Biochemist: The target is an ASCH domain-containing protein from Campylobacterota: MLYKVKAKFHEDLLKEFFKKLTDGTIENQKPDGLEMINSMKKAKIVEANSVAWYEQCFCETPLNHERTTVYDRYFTEFETTLVDEAKDDIIGDSFWEYMEVL

The starting nanobody, numbered sequentially along its chain, is: EVQLVESGGGLVQPGGSLTLSCAASGFTFSDYDIAWYRQAPGKKRELVAGIDIRGARLYMDSVKGRFTISRDNAKNSVYLQMNSLRAEDTAVYYCATNLAKNGGPYKEEKVDLWGQGTLVTVSS

Predicted complex (target, then binder):
């Protein structure tokens, strides 16, 4: 299942989030750690405090494991759309690069 | 005992709007994910939108941008705001949940509680 995701991020928690994305904490999480990292590397800031990306999930509930273990601490107002394919249509600054310089 | 009751269906012109409501009773509504399904005449019942216990929303691509799902746990209710309605939105709309909590209600085979349905007709 492929989802187009939009959520609001907590600015004051982004340093903590980026540490987990880069220190092995998320990378070593099974089964979704690498997919989360790849998704965050492609995520774009689309509005004030909002990011969007495409993420693959084979869960019955969209992104349930990713959200309960990682994302729900760092994001709110999740909105997902089930889509057939990822498109190159998300316009904005890189979220990964934004977090790198914090 | 436990039940889901839809309301708010009716006849509306293309481009019009309707708000559907789903009221729950007999269980602690805030502990469950809720989905809206629809079934058009001669078609399979299909997922339309969902909302989980933390307020995360799911939409099918065909309704994204036109439909908005929301929940009010104090009123044990979920709402589906339907805007820019089209003829292909004509269907019986059902709210649904999985009381067994062995998955979300986002696949029909996981649903174990259905409402009775409310008819939406979009006709010029």
């Amino acid at each position: 299942m492929l989802y187009k995701v939009k959520a609001k991020f907590h600015e004051d928690l982004l340093k903590e989030f980026f540490k987990k994305l880069t220190d092995g904490t998320i990378e070593n999480q099974k089964p979704d750690g690498l997919e989360m990292i790849n998704s965050m590397k492609k995520a774009k800031i689309v509005e004030a405090n909002s990011v969007a990306w495409y993420e693959q999930c084979f869960c019955e509930t969209p992104l349930n494991h990713e959200r309960t273990t990682v994302y729900d601490r760092y994001f709110t107002e999740f909105e997902t759309t089930l889509v057939d394919e990822a498109k190159d249509d998300i316009i904005g600054d890189s979220f990964w690069e934004y977090m790198e310089v914090l | 005992e436990v039940q889901l009751v839809e309301s708010g269906g009716g006849l509306v012109q293309p481009g019009g709007s309707l708000t559907l409501s789903c009221a729950a009773s007999g269980f602690t509504f805030s502990d469950y994910d809720i989905a809206w399904y629809r079934q058009a005449p001669g078609k399979k019942r299909e997922l339309v939108a969902g909302i989980d216990i933390r307020g995360a929303r799911l939409y099918m691509d065909s309704v994204k941008g036109r439909f908005t799902i929301s929940r009010d746990n104090a009123k044990n209710s979920v709402y589906l705001q339907m805007n820019s309605l089209r003829a292909e939105d004509t269907a019986v709309y059902y709210c649904a949940t999985n009381l067994a909590k062995n998955g979300g209600p986002y696949k029909e085979e996981k649903v174990d509680l259905w409402g009775q349905g409310t008819l939406v007709t979009v006709s010029s």

Structural biologist: All structures and binding effects here are computed rather than measured, and may be mistaken.

Biochemist: The binder's Arg54 and Arg57 form salt bridges with target Asp72 and Glu79, and its Gly104 backbone hydrogen-bonds to target Thr61. What's the verdict on R54K+R57K+G104N?

Structural biologist: Neutral. Predicted binding is about unchanged, so the starting design remains the incumbent, our best so far. Binder Lys54 keeps its bridge and avoids the like charge of target Arg67, Lys57 loses its bridge, and Asn104 bonds to target Thr61. Gains and losses may cancel.

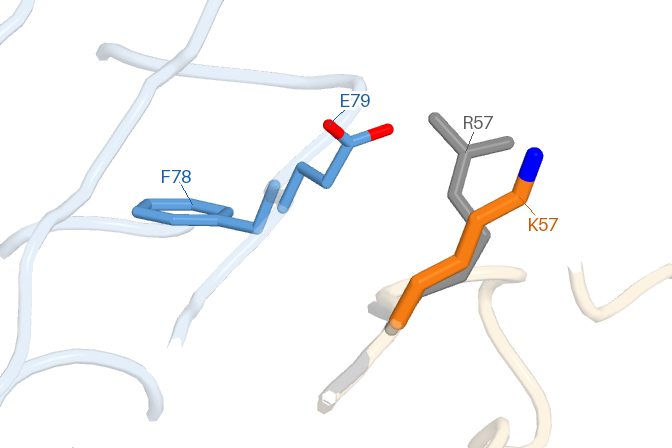
R57K beside target Phe78 and Glu79, with the old side chain gray, the new one orange and target residues blue. Here and below, any dashes link polar atoms that lie close in one sampled model; the discussion ignores those that don't recur across predictions.

Biochemist: Binder Asp52 pairs with target Arg67, Leu58 rests against target Tyr3, Pro62 and Thr80, and Lys107 touches target Glu60. True or false: D52E+L58T+K107R changes binding very little.

Structural biologist: False; predicted binding improves, making this the incumbent. Binder Glu52 keeps the pairing and reaches target Thr61, Thr58 touches target Pro62 and hydrogen-bonds to Thr80, and Arg107 still meets target Glu60. A polar partner for that threonine may help, though no swap is isolated.

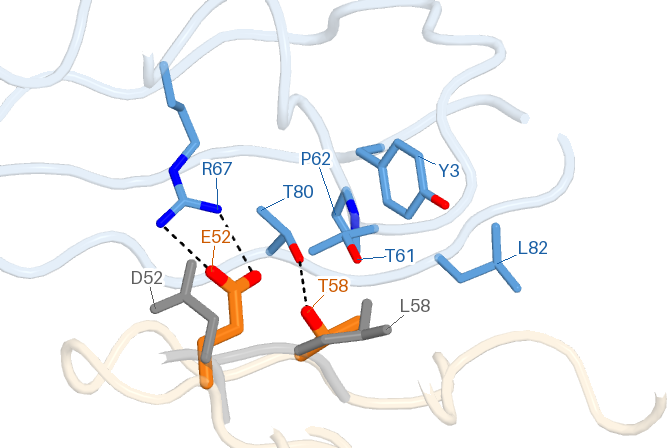
L58T and D52E with target Tyr3, Thr61, Pro62, Arg67 and Thr80.

Biochemist: Binder Asp33 grazes target Thr61, Glu52 contacts target Thr61 and Arg67, and Tyr59 lies against target Glu79. Is the D33A+E52Y+Y59L variant a stronger binder?

Structural biologist: No, it's predicted to be far weaker. It has no reliable placement on the target, so its contacts are unknown. Replacing a salt-bridging acid with a bulky ring plausibly contributes.

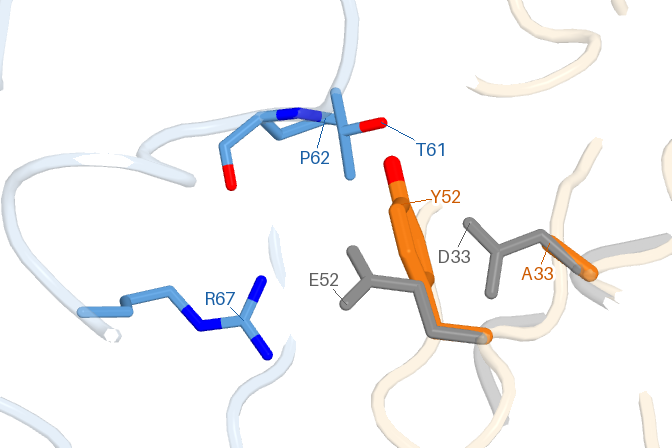
E52Y and D33A laid onto the earlier design's pose, near target Thr61, Pro62 and Arg67.

Biochemist: Binder Ile34 makes no lasting contact, while Tyr106 sits against target Thr61 and Pro62. What's the verdict on I34M+Y106F?

Structural biologist: Unfavourable, with weaker predicted binding. Binder Phe106 retains only target Pro62, Met34 makes no steady contact, and the binder's Asp61 loses a backbone bond to target Leu82. Either the missing hydroxyl or altered packing inside the nanobody could be responsible.

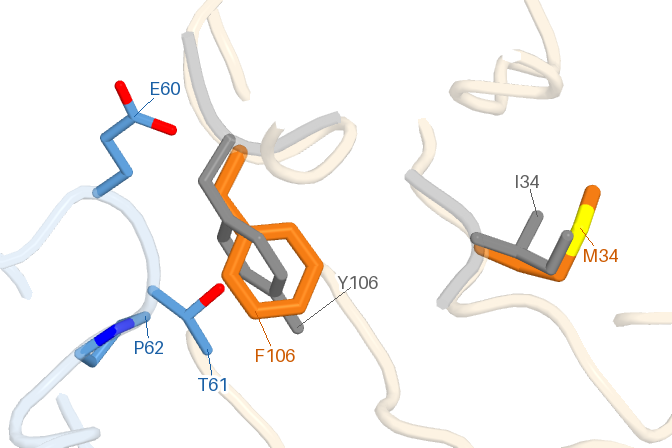
Y106F and I34M, shown with target Glu60, Thr61 and Pro62.

Biochemist: Binder Tyr59 touches target Glu79 and makes backbone bonds to Thr80 and Leu82; binder Lys110 touches target Glu60. True or false: Y59S+K110V changes binding very little.

Structural biologist: False; modelled binding deteriorates sharply. Binder Ser59 keeps the backbone bonds but loses target Glu79, and binder Val110 disengages. Although binder Arg57 gains a bond to target Thr80, the lost side-chain contacts seem to matter more.

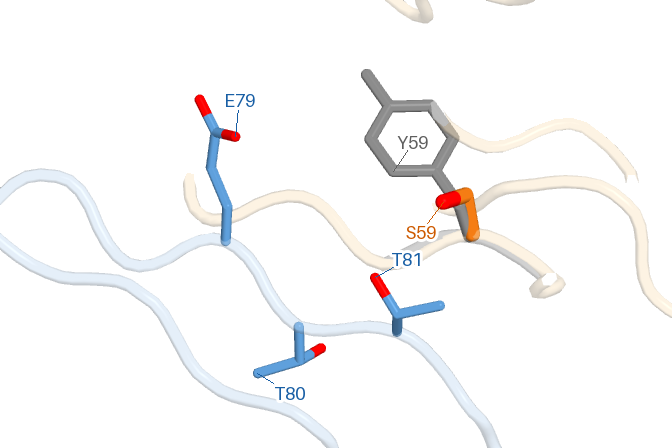
Y59S beside target Glu79, Thr80 and Thr81.

Biochemist: Binder Thr58 touches target Pro62 and hydrogen-bonds to Thr80, whereas binder Asp112 has no steady partner. Is T58H+D112N a stronger binder?

Structural biologist: Yes, it's predicted to be stronger, and becomes the incumbent. Binder His58 keeps both interactions, Asn112 stays unengaged, and Glu52 slips off target Thr61. The contacts don't explain the gain. Histidine may fill the space better, or shedding a negative charge may suit this acidic site.

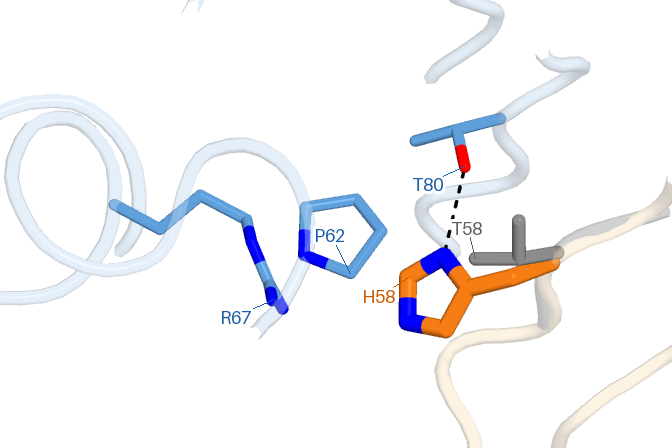
T58H among target Pro62, Arg67 and Thr80.

Biochemist: Binder His58 now holds those contacts, Asn112 has none, and Arg107 touches target Glu60 while bonding to the backbone of target Cys59. What's the verdict on H58L+R107K+N112D?

Structural biologist: Unfavourable, with much weaker computed binding. Binder Leu58 spreads across target Tyr3, Pro62, Thr80 and Thr81, but its side chain cannot hydrogen-bond. Binder Lys107 loses target Cys59, and binder Asp112 remains unengaged. Broader packing apparently fails to offset the lost bonds or the restored charge.

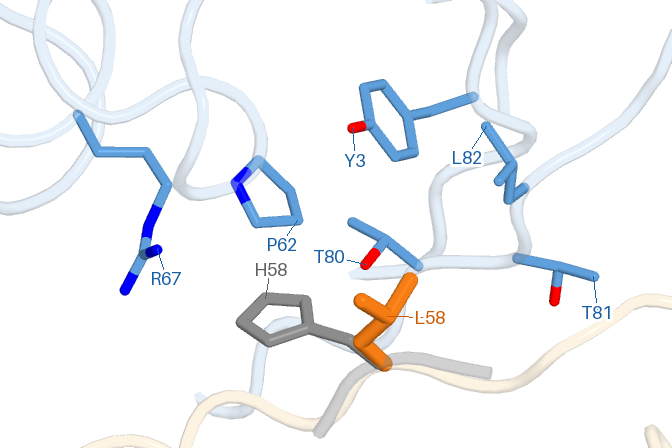
H58L with target Tyr3, Pro62, Thr80 and Thr81.

Biochemist: Binder Glu52 and Lys110 form salt bridges with target Arg67 and Glu60, and binder His58 meets target Pro62 and Thr80. True or false: E52D+H58S+K110N changes binding very little.

Structural biologist: False; predicted binding falls steeply. Binder Asp52 keeps its bridge, Ser58 bonds to target Thr80 but leaves Pro62, and binder Asn110 offers target Glu60 only a hydrogen bond. Reduced packing and lost charge pairing could both contribute.

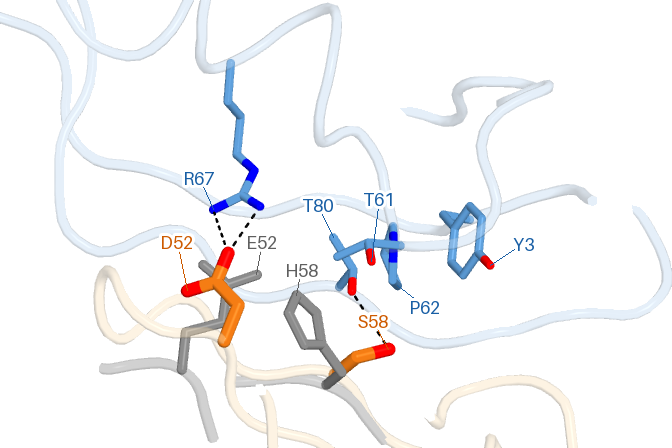
H58S and E52D near target Thr61, Pro62, Arg67 and Thr80.

Biochemist: With binder Glu52 on target Arg67, and binder Arg107 on target Cys59 and Glu60, is E52D+R107K a stronger binder?

Structural biologist: No, it's expected to be weaker. The salt bridge survives and binder Gly104 gains a bond to target Thr61, but binder Lys107 loses target Cys59 and only brushes Glu60. Arginine's broad guanidinium group probably reaches that backbone better, though the shorter acid may also cost something.

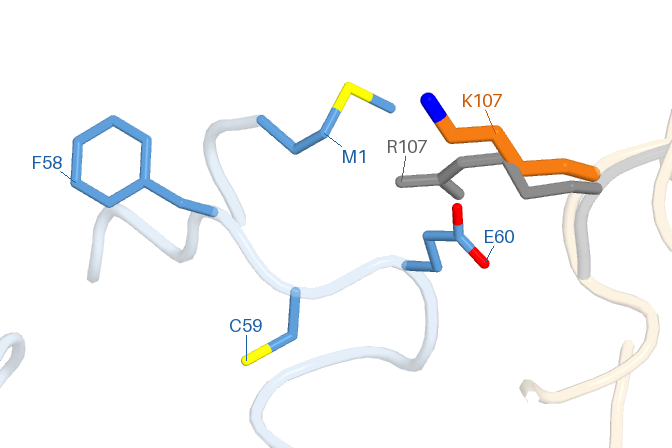
R107K beside target Phe58, Cys59 and Glu60.

Biochemist: Binder Glu52 pairs with target Arg67, and binder Arg57 with target Glu79. What's the verdict on E52D+R57K?

Structural biologist: Unfavourable, with far weaker predicted binding. Binder Asp52 stays paired, but Lys57 touches target Glu79 without a salt bridge. Binder Tyr59 also leaves that glutamate, and Asp61 loses its backbone bond to target Leu82. That suggests loosening along the target's strand.

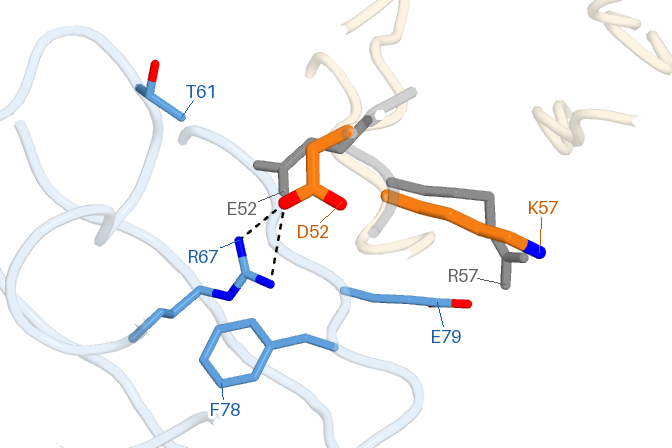
R57K and E52D with target Thr61, Arg67, Phe78 and Glu79.

Biochemist: Binder Ala56 nestles against target Phe78, beside the bridge from binder Arg57 to target Glu79. True or false: A56G+R57K changes binding very little.

Structural biologist: False; computed binding deteriorates greatly. Binder Gly56 hardly reaches the ring, and Lys57 keeps only its backbone bonds. Since R57K also appears in a neutral variant, I suspect the missing methyl group or glycine's flexibility adds to the damage.

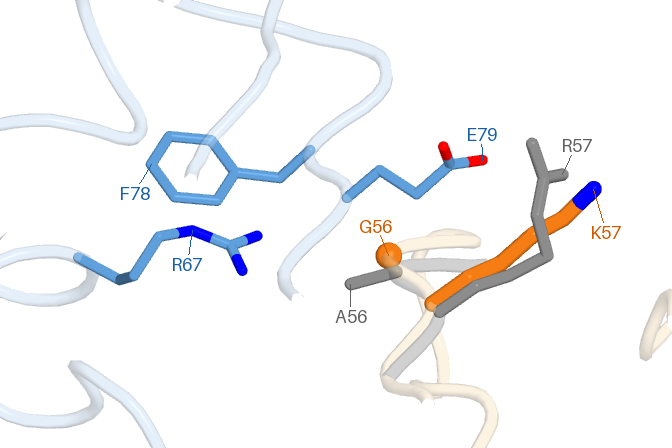
R57K and A56G near target Arg67, Phe78 and Glu79.

Biochemist: Binder Ile53 has no stable contact, Asn102 skims target Glu60, and Tyr106 covers target Thr61 and Pro62. Is I53S+N102G+Y106F a stronger binder?

Structural biologist: Yes, stronger in the predictions, so it's the new incumbent. Binder Phe106 keeps both contacts, while Ser53 and Gly102 make no steady ones, leaving the gain unexplained. Y106F also occurs in a weaker variant, so its companions may matter, perhaps by reshaping the loops.

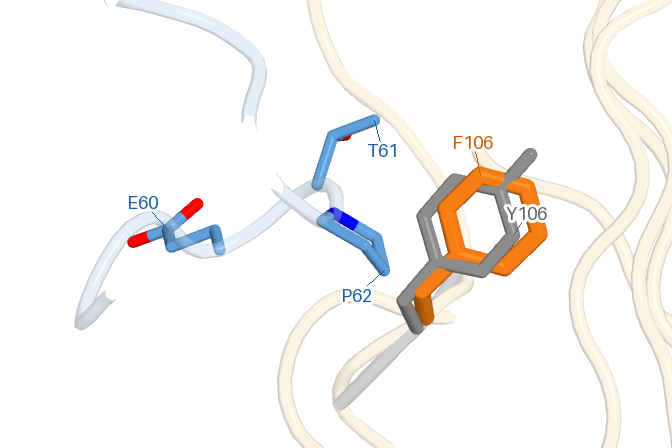
Y106F beside target Glu60, Thr61 and Pro62.

Biochemist: In this incumbent, binder His58 and Arg107 still hydrogen-bond to target Thr80 and Cys59. What's the verdict on H58L+R107K?

Structural biologist: Unfavourable, with weaker modelled binding. Both bonds disappear, although binder Leu58 adds contact with target Tyr3, and binder Met60 with target Leu82. Binder Asn112 stays in place this time, which strengthens the case that at least one of those bonds matters.

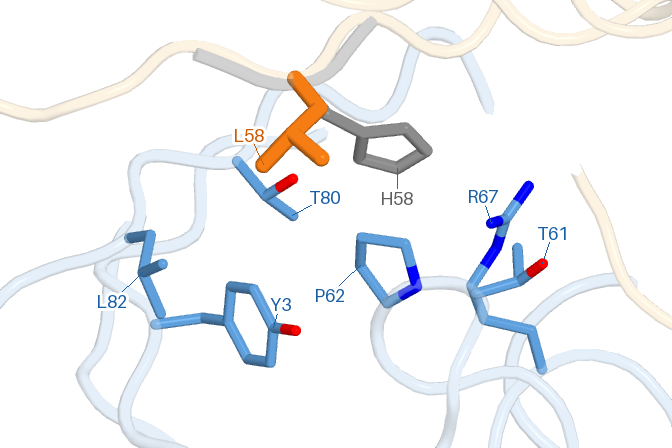
H58L among target Tyr3, Pro62, Thr80 and Leu82.

Biochemist: Binder Arg57 and Tyr59 both engage target Glu79, while their backbones bond to target Phe78, Thr80 and Leu82. True or false: R57N+Y59L changes binding very little.

Structural biologist: False; predicted binding is much poorer. The backbone bonds persist and binder Leu59 still touches the glutamate, but Asn57 cannot form a salt bridge. Backbone pairing seems to need support from the charge, the aromatic ring or both.

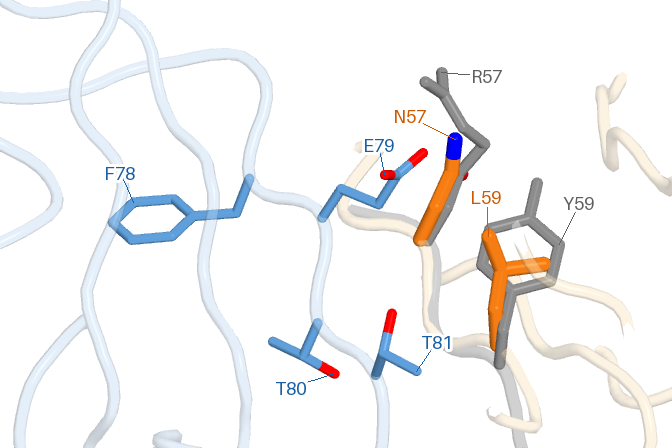
Y59L and R57N along target Phe78, Glu79, Thr80 and Thr81.

Biochemist: Binder Ala56 meets target Phe78, His58 meets target Pro62 and Thr80, and Tyr59 meets target Glu79. Is A56I+H58E+Y59D a stronger binder?

Structural biologist: No, it's computed to be far weaker, with no trustworthy bound arrangement to inspect. The new acids could be repelled by target Glu79, and isoleucine could crowd target Phe78, but that's conjecture.

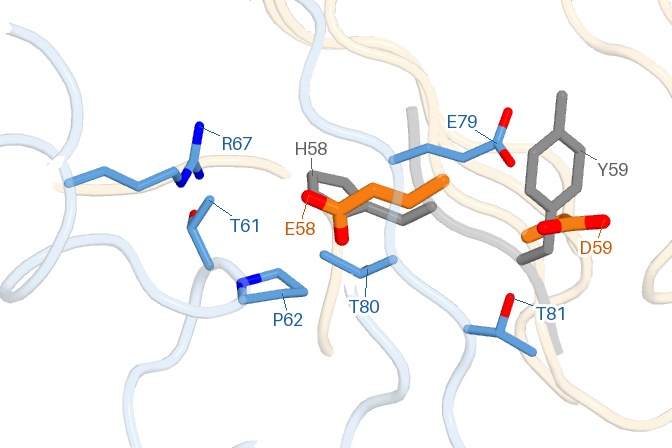
H58E and Y59D laid onto the earlier design's pose, near target Pro62, Glu79 and Thr80.

Biochemist: Binder Arg54 pairs with target Asp72, and binder Ala56 rests on target Phe78. What's the verdict on R54K+A56G?

Structural biologist: Unfavourable, with a large predicted loss. Binder Lys54 keeps the bridge but approaches the target's positive Arg67, while binder Gly56 merely grazes that arginine and target Phe78. Both variants containing A56G fare badly, suggesting the methyl matters, though repulsion may contribute here.

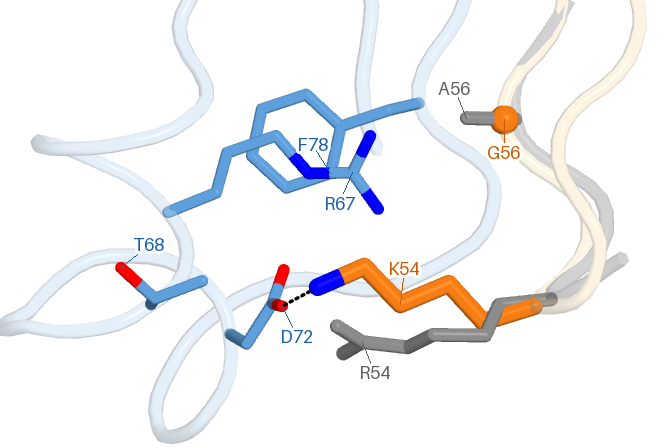
R54K and A56G with target Arg67, Thr68, Asp72 and Phe78.

Biochemist: Binder Ala56 touches target Phe78, Arg57 pairs with target Glu79, and Arg107 engages target Cys59 and Glu60. True or false: A56S+R57K+R107Y changes binding very little.

Structural biologist: False; expected binding drops sharply. Binder Ser56 and Tyr107 preserve the old contacts and add, respectively, a hydrogen bond to target Arg67 and contact with target Met1. Binder Lys57 loses the salt bridge, however. That loss, with less positive charge near target Glu60, may outweigh the additions.

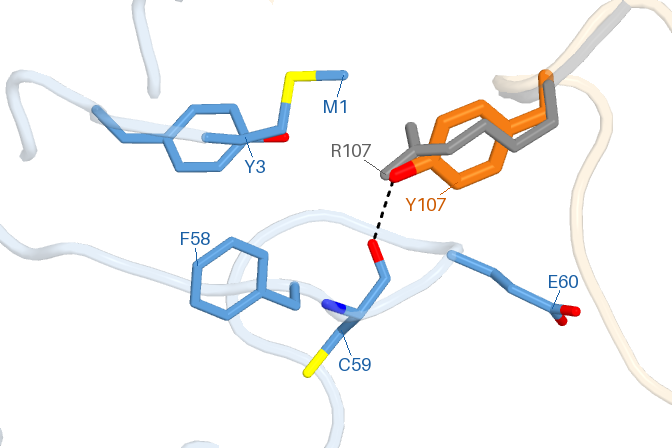
R107Y beside target Met1, Cys59 and Glu60.

Biochemist: Binder Glu52 pairs with target Arg67, His58 bonds to target Thr80, and Phe106 lies over target Thr61 and Pro62. Is E52D+H58L+F106R a stronger binder?

Structural biologist: No, it's predicted to be much weaker, and its position is too uncertain to assign contacts. The starting binder already accommodates Asp52 and Leu58, so trading the ring for a charged chain is a plausible, unproven cause.

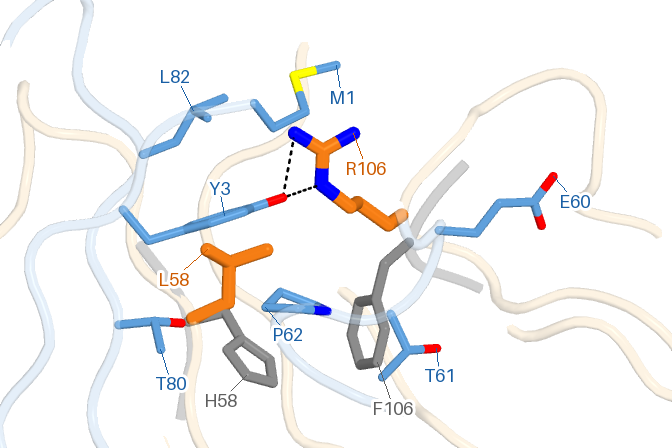
F106R and H58L laid onto the earlier design's pose, near target Thr61, Pro62 and Thr80.

Biochemist: Which design comes out best overall?

Structural biologist: The incumbent carrying D52E+I53S+L58H+N102G+Y106F+K107R+D112N. Its interface is confidently modelled, and it's predicted to bind far better than the start: EVQLVESGGGLVQPGGSLTLSCAASGFTFSDYDIAWYRQAPGKKRELVAGIESRGARHYMDSVKGRFTISRDNAKNSVYLQMNSLRAEDTAVYYCATNLAKGGGPFREEKVNLWGQGTLVTVSS

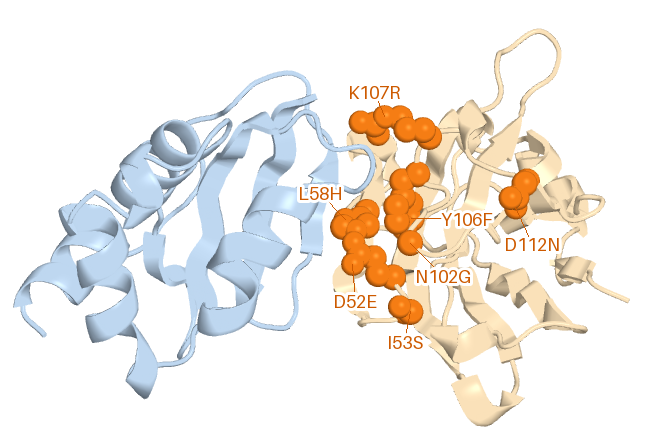
The whole final complex, with the target pale blue, the binder pale orange and side chains that differ from the start as orange spheres.

Biochemist: So what does this target want from a binder?

Structural biologist: The predictions favour backbone pairing from binder Arg57, Tyr59 and Asp61 to target Phe78, Thr80 and Leu82, supported by well-matched side chains. In the binder's CDR2 loop, that means a small alanine at 56 against target Phe78, a histidine at 58 that both packs and hydrogen-bonds, and a tyrosine at 59 against target Glu79.

They also favour complementary charges: binder Glu52 with target Arg67, binder Arg54 with target Asp72, and binder Arg57 and Lys64 with target Glu79. The binder's CDR3 loop does best with an aromatic ring at 106 over target Thr61 and Pro62, an arginine at 107 reaching the target's Cys59 backbone, and a lysine at 110 paired with target Glu60.

Because the swaps come in groups, each preference is an inference. Still, the predictions argue against glycine at binder position 56, losing the ring at 59 or 106, and trading polar bonds for extra hydrophobic contact. Even conservative swaps, such as aspartate at 52 or lysine at 57 or 107, deserve caution.